# A nanobody against a Lachnospiraceae Hpt domain

## The starting design and how it sits

Our starting design is a 119-residue nanobody that lies across a mostly helical face of an Hpt domain-containing protein from Lachnospiraceae. Every structure and outcome here reflects a computer model's view of the interface, and none comes from the lab.

Target: MTEEMKRELEQAGIRTEQALERFMGNEMLLERFLKKFLDDPNYGKLMKAMEEGDPKRAFEAAHTLKGVAGNLSMEPLMDAAGRITEALRKDRWEEAEALKPRIRAVYEETAGALKRIF

Starting nanobody: QVKLEESGGGLVQAGRSLRLSCAASEHINGFFTMGWFRQAPGKERESVAVIINRDGYTSYADSVKGRFTISRDNAKKTLYLQMNSLKPEDTAVYYCAAVKPNSIAAMSWGQGTQVTVSS

Predicted complex (target, then binder):
């Protein structure tokens, strides 16, 4: 990865030095997994489950998305998915629904940055 | 706290093989990434082999590619490094390392095992 790519990732809220440590200093692996994130189904699964009113599937998707974002140090997305996860863990469906616009905005910003960089 | 303990090091002739083991105190499928590092005298610690546990994807240093194989046994909570066609330049202390998913915590390290390859 170039220094410019790292700077653009940081501007999108991706903590690249922290993520790189989790990949044991392997920049090629980090880049591979950042590219692979664009094919991760969990955002789509979350949106579908919320549209269908399925709290169990919404929780599973949000929890998994939080984990994927966390492993890539996508802090805004990890935070947004985590808030939905906690609302659903507490059976607070209306609170989770109110968080939908925020996670949509954060996901689109994160995925958009990855599409521009890769 | 994760405990990692390496074993299987020793003195071996060039061209021979060794298999290193790393016993973990927890199930290894609970880690995001595991790997082997080595540090030769007077040199910095360097990555040798890495495995992403969920996908089984592996990556190797160019200097060991084709000779070394990283693998794991989830039932035994053990990570392995098969080292074939050993060379004197493979002489180093070998360390096992692991990182949990979603953690900001630093890597967990083993204490190391010495591998010495004589010509």
């Amino acid at each position: 990865m170039t220094e410019e790519m790292k700077r653009e990732l940081e501007q999108a809220g991706i903590r690249t030095e922290q993520a790189l440590e989790r990949f044991m200093g392997n920049e090629m692996l980090l880049e591979r997994f950042l590219k692979k994130f664009l094919d991760d189904p969990n955002y789509g699964k979350l949106m579908k489950a919320m549209e269908e009113g399925d709290p169990k599937r919404a929780f599973e998707a949000a929890h998994t998305l939080k984990g994927v974002a966390g492993n890539l140090s996508m802090e805004p997305l990890m935070d947004a998915a985590g808030r939905i996860t906690e609302a659903l863990r507490k059976d607070r469906w209306e609170e989770a629904e109110a968080l939908k616009p925020r996670i949509r905005a954060v996901y689109e910003e994160t995925a958009g940055a990855l599409k521009r960089i890769f | 706290q994760v405990k990692l303990e390496e074993s299987g090091g020793g003195l071996v002739q060039a061209g021979r093989s060794l298999r290193l083991s790393c016993a973990a105190s927890e199930h290894i499928n609970g880690f995001f990434t595991m790997g082997w590092f080595r540090q030769a005298p007077g040199k910095e610690r360097e990555s040798v082999a890495v495995i992403i546990n969920r996908d089984g994807y592996t990556s190797y240093a160019d200097s060991v590619k084709g000779r070394f194989t990283i693998s794991r046994d989830n039932a035994k909570k053990t990570l392995y490094l098969q080292m074939n066609s050993l060379k004197p330049e493979d002489t180093a202390v070998y360390y096992c390392a692991a990182v949990k998913p979603n953690s900001i915590a630093a890597m967990s390290w083993g204490q190391g095992t010495q591998v010495t390859v004589s010509s």

Numbering is sequential along each chain, with no antibody scheme. The target's M24 is surrounded by the binder's T33, F37, V50 and M107. CDR1 rests on the target's R22, F23 and N71, while CDR2 covers its F23, N26, L29, R32, F33 and K36. CDR3 reaches the target's Q18, R22, G67 and N71. Each mutant adds one substitution to the best design so far and is compared with it.

## CDR1 near the target's M24

We begin with T33→L, and the modelled interaction gets much weaker. The binder's threonine hydrogen-bonds to the backbone of the target's R22 and lies against M24. Leucine is larger and has no hydroxyl, so it probably both crowds the site and gives up that bond. The model cannot place this mutant with confidence.

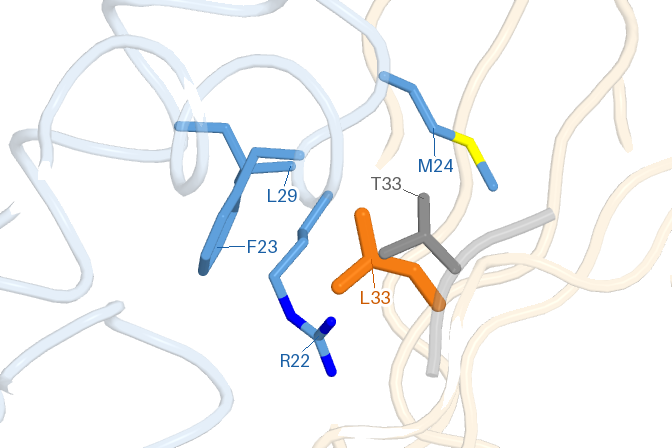
T33→L beside the target's R22, F23, M24 and L29, with the old side chain gray, the new one orange and target residues blue. Throughout, dashed lines are the polar contacts of just the one model drawn; the text counts only contacts that most of the models share.

With G35→P, predicted affinity is far lower, and no reliable pose emerges. The binder's glycine only grazes the target's M24. Proline adds a ring and removes a backbone NH, which may disturb the strand or take up room the methionine needs.

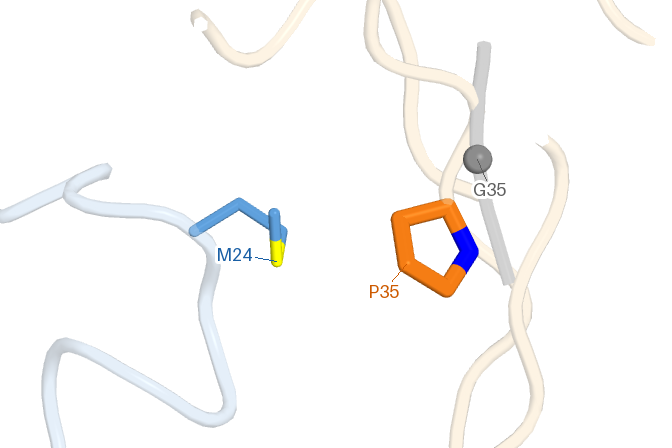
G35→P with the target's M24.

## CDR3 and CDR2 on the flanks

A105→P improves the modelled interface. This CDR3 alanine has no lasting contact, whereas proline nestles against the target's Q18, E21 and R22, and the binder's V99 gains contact with M24. The ring likely steadies the loop while offering a compact surface to the helix. We carry P105 forward.

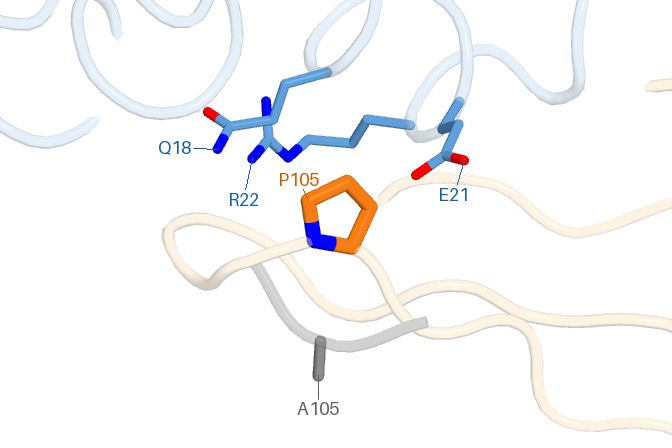
A105→P with the target's Q18, E21 and R22.

In CDR2, D55→A is predicted to be very harmful. Aspartate lies against the target's F33 and forms a salt bridge with K36; alanine merely brushes V68. The binder's Y57 also loses the target's L29 and R32, and its S59 loses a hydrogen bond to N26. Cutting back this acidic side chain seems to unseat much of CDR2.

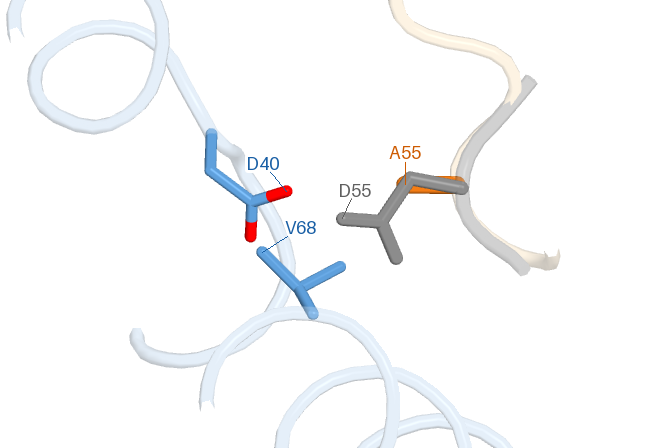
D55→A with the target's D40 and V68, the old binder laid onto the new pose.

## CDR1 positions 30 and 32

G30→L leaves predicted affinity about the same. Neither residue keeps in touch with the target, so the extra hydrophobic surface presumably has nothing to cover. The glycine stays.

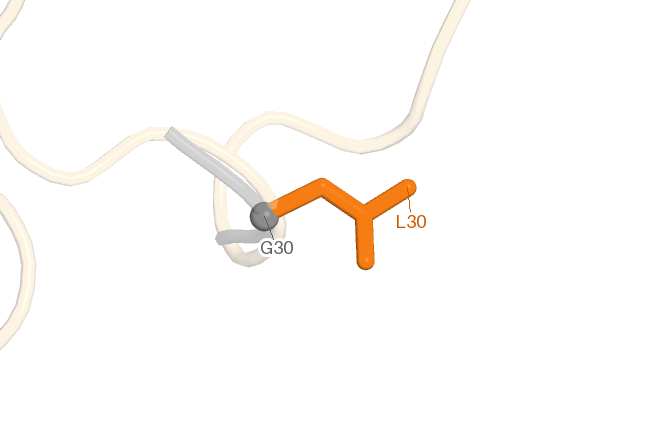
G30→L, with no target residue close enough to be drawn.

The modelled interaction gets weaker with F32→L. The binder's phenylalanine touches the target's R22, F23 and N71, and leucine keeps R22 and N71 but misses F23. CDR3 changes too: A106 picks up the target's E21, but V99 loses M24 and P105 loses Q18 and E21. The aromatic ring may support the neighbouring loop as well as meeting the target.

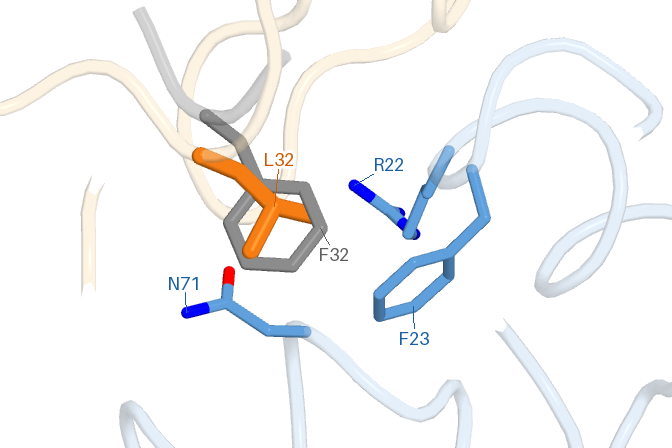
F32→L with the target's R22, F23 and N71.

F32→W lowers predicted affinity as well. Tryptophan keeps all of phenylalanine's partners and adds the target's F33, but the binder's D55 loses its own contact with that residue. The larger ring may be intruding on CDR2, so a new contact need not be a net gain.

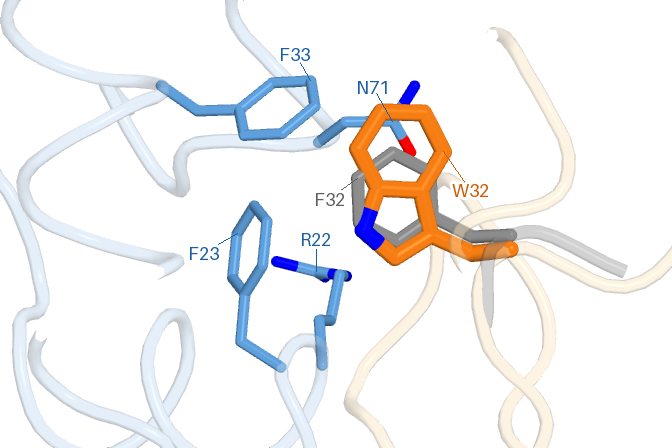
F32→W with the target's R22, F23, F33 and N71.

## CDR3 at the target's R22

S103→D is predicted to be harmless, though it brings no gain, and we keep serine. Both residues hydrogen-bond to the target's R22 through the binder's backbone. The added negative charge forms no salt bridge with that arginine.

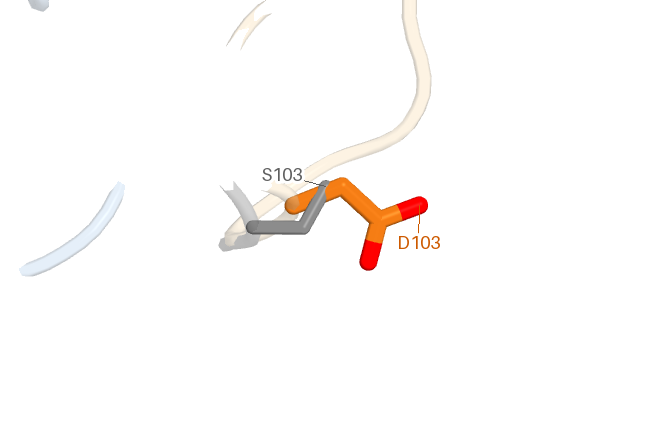
S103→D, with no target residue near enough to be drawn.

With S103→V, the modelled interface deteriorates. The backbone bond to the target's R22 disappears, and the binder's P105 comes away from Q18, E21 and R22. Valine branches close to the backbone and may favor a different loop shape, which would let a side chain spoil a bond it never makes itself.

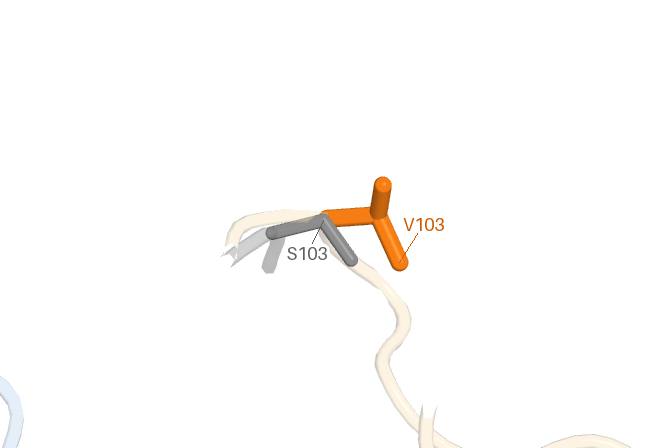
S103→V, with no target residue in drawing range.

## CDR2 over the target's L29 and F33

Predicted affinity is much lower for Y57→R. The binder's tyrosine lies on the target's L29 and R32, and here also hydrogen-bonds to R32. The mutant has no dependable pose. A plausible reason is that arginine removes the flat ring and brings positive charge near the target's R32 and K36.

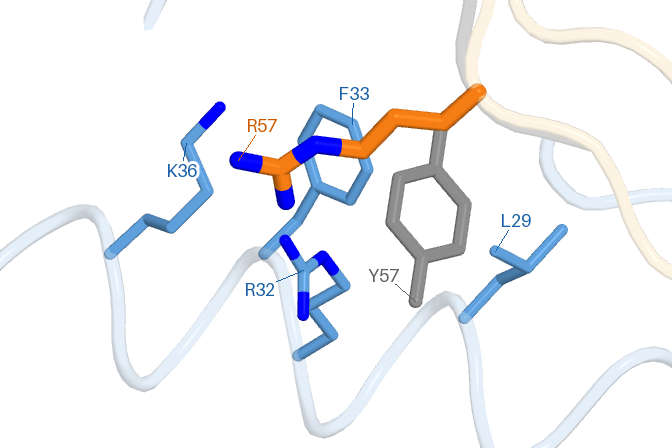
Y57→R with the target's L29, R32, F33 and K36, the mutant laid onto the earlier design's pose.

I52→V makes the modelled interaction stronger. Valine is one carbon smaller, yet touches the same hydrophobic target residues, F23, L29 and F33. The binder's D55 loses its salt bridge to K36 in this model, so the contacts do not explain the gain. V52 joins P105 in the best design so far.

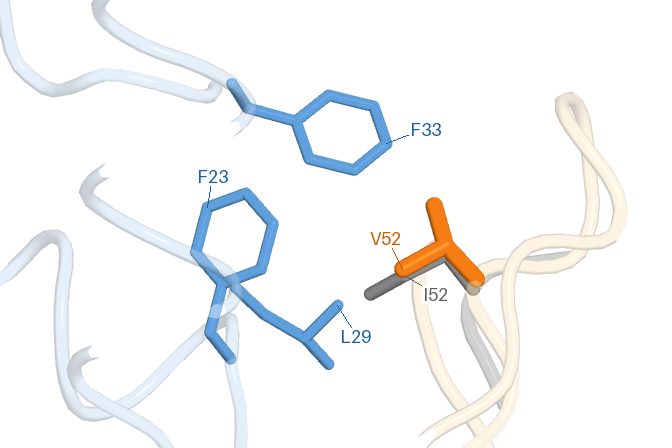
I52→V with the target's F23, L29 and F33.

## The polar rim in CDR3 and CDR2

P101→H is predicted to be helpful. The binder's proline barely reaches the target's N71, while histidine hydrogen-bonds to it. A polar ring suits the asparagine amide, and the new bond apparently outweighs the contact lost between the binder's V99 and the target's R22. We keep H101 alongside V52 and P105.

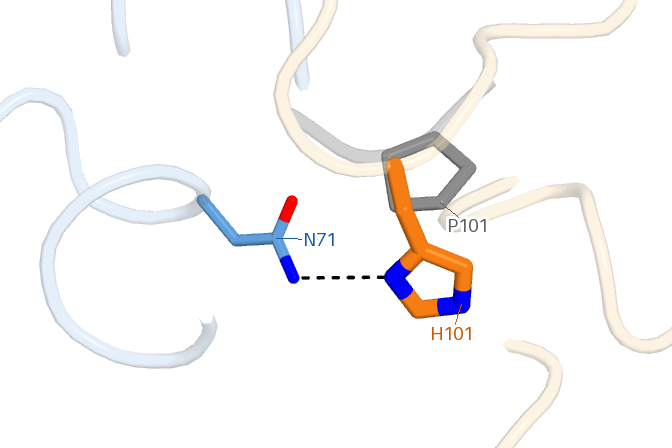
P101→H with the target's N71.

S103→P gives a weaker modelled interaction. The backbone hydrogen bond to the target's R22 survives, so the contacts offer no explanation. Proline may restrict the loop awkwardly at this position.

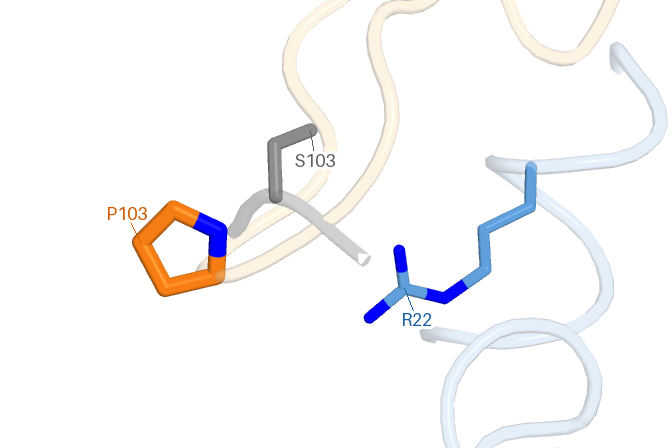
S103→P with the target's R22.

For D55→E, the modelled interface is essentially unchanged. The binder's aspartate, which in the best design so far again pairs with the target's K36, gives way to a longer acid that keeps F33 but loses the salt bridge. That bridge therefore looks dispensable, and alanine's poor showing may owe more to lost reach or polarity. We stay with aspartate.

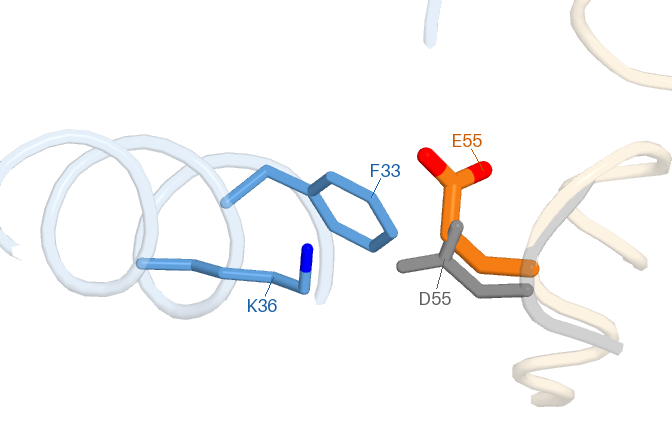
D55→E with the target's F33 and K36.

## CDR1 and CDR3 around the target's R22 to M24

G35→Y makes the modelled interface deteriorate sharply. Glycine's faint contact with the target's M24 is replaced by no trustworthy pose at all. Together with the proline result, this suggests that the binder's glycine is valuable for the space it leaves.

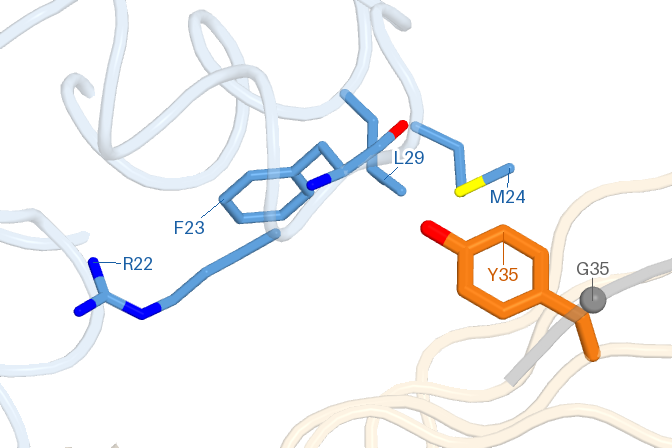
G35→Y with the target's R22, F23, M24 and L29.

The modelled interaction is far weaker with F32→K. Lysine still reaches the target's F23 and N71 but loses R22, and the binder's T33 loses its contact with F23. A positive charge probably sits badly between an arginine and an aromatic ring.

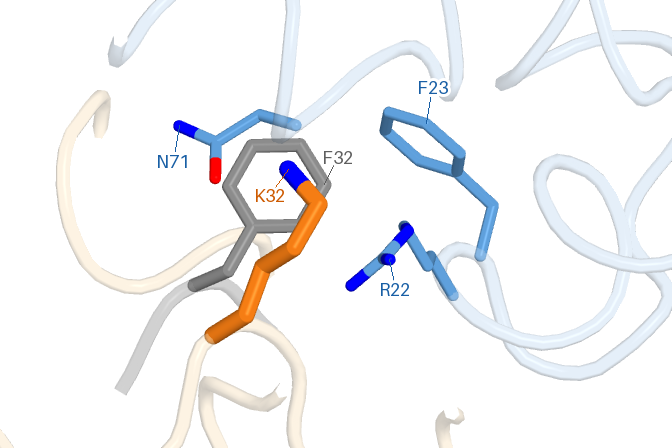
F32→K with the target's R22, F23 and N71.

P105→Y is predicted to be harmful. Proline's contacts with the target's Q18, E21 and R22 vanish, and tyrosine makes no steady ones of its own, although the binder's V99 regains R22. Since both alanine and tyrosine fare less well, proline's shape seems to matter more than bulk.

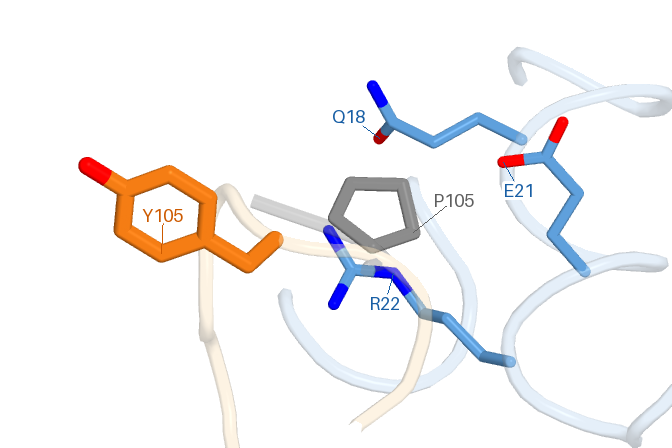
P105→Y with the target's Q18, E21 and R22.

After V99→E, predicted affinity is far lower. Valine lies against the target's M24, whereas glutamate contacts R22 and forms a salt bridge with it. Meanwhile the binder's T33 loses M24, S103 loses its backbone bond to R22, and P105 loses Q18. The ion pair evidently cannot make up for disturbing the packing around it.

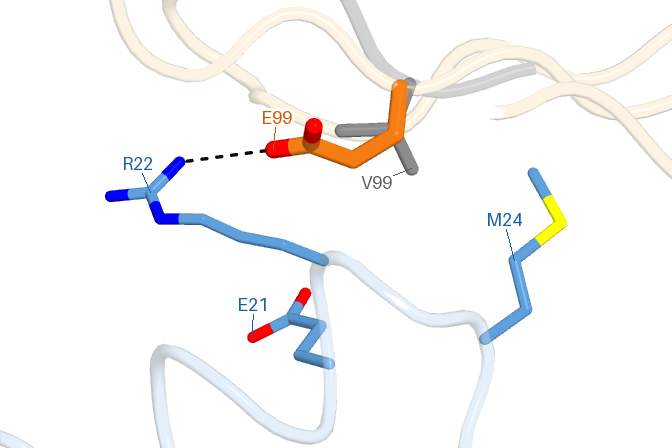
V99→E with the target's E21, R22 and M24.

A97→Y severely weakens the modelled interaction. This CDR3 alanine only just touches the target's M24, and with tyrosine the model finds no convincing pose. As at the binder's position 35, a large ring probably fills space that the methionine needs.

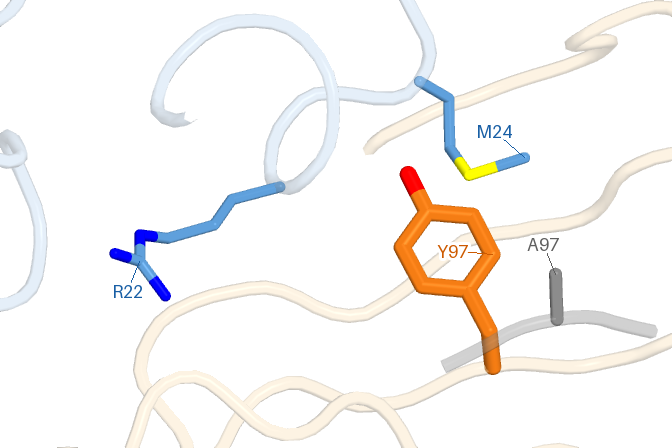
A97→Y with the target's R22 and M24.

## The whole interface

The best design overall carries I52→V + P101→H + A105→P. Its modelled interaction is much stronger than the starting design's, and its interface is predicted with confidence.

Final nanobody: QVKLEESGGGLVQAGRSLRLSCAASEHINGFFTMGWFRQAPGKERESVAVIVNRDGYTSYADSVKGRFTISRDNAKKTLYLQMNSLKPEDTAVYYCAAVKHNSIPAMSWGQGTQVTVSS

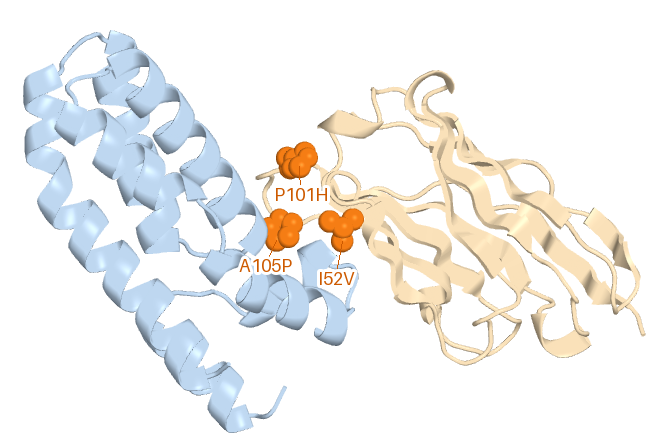
The final complex, with the target pale blue, the binder pale orange and the side chains that differ from the start as orange spheres.

So what does this target want? The predictions favor a roomy, largely hydrophobic pocket for its M24, lined by the binder's T33, F37, V50, V99 and M107, with G35 and A97 kept small. T33 also supplies a hydrogen bond to the backbone of the target's R22. Next door, the target's F23 is best served by phenylalanine at binder position 32 and a compact valine at 52.

Around that centre, they favor the binder's aromatic Y57 over the target's L29 and R32, and either acid at 55 against the target's F33. In CDR3, they favor histidine at 101 for the target's N71, serine or aspartate at 103 for the backbone bond to R22, and proline at 105 against Q18, E21 and R22.

They argue against added bulk at binder positions 33, 35 and 97, positive charge at 32 or 57, alanine at 55, valine or proline at 103, and trading the hydrophobic packing at 99 for a salt bridge.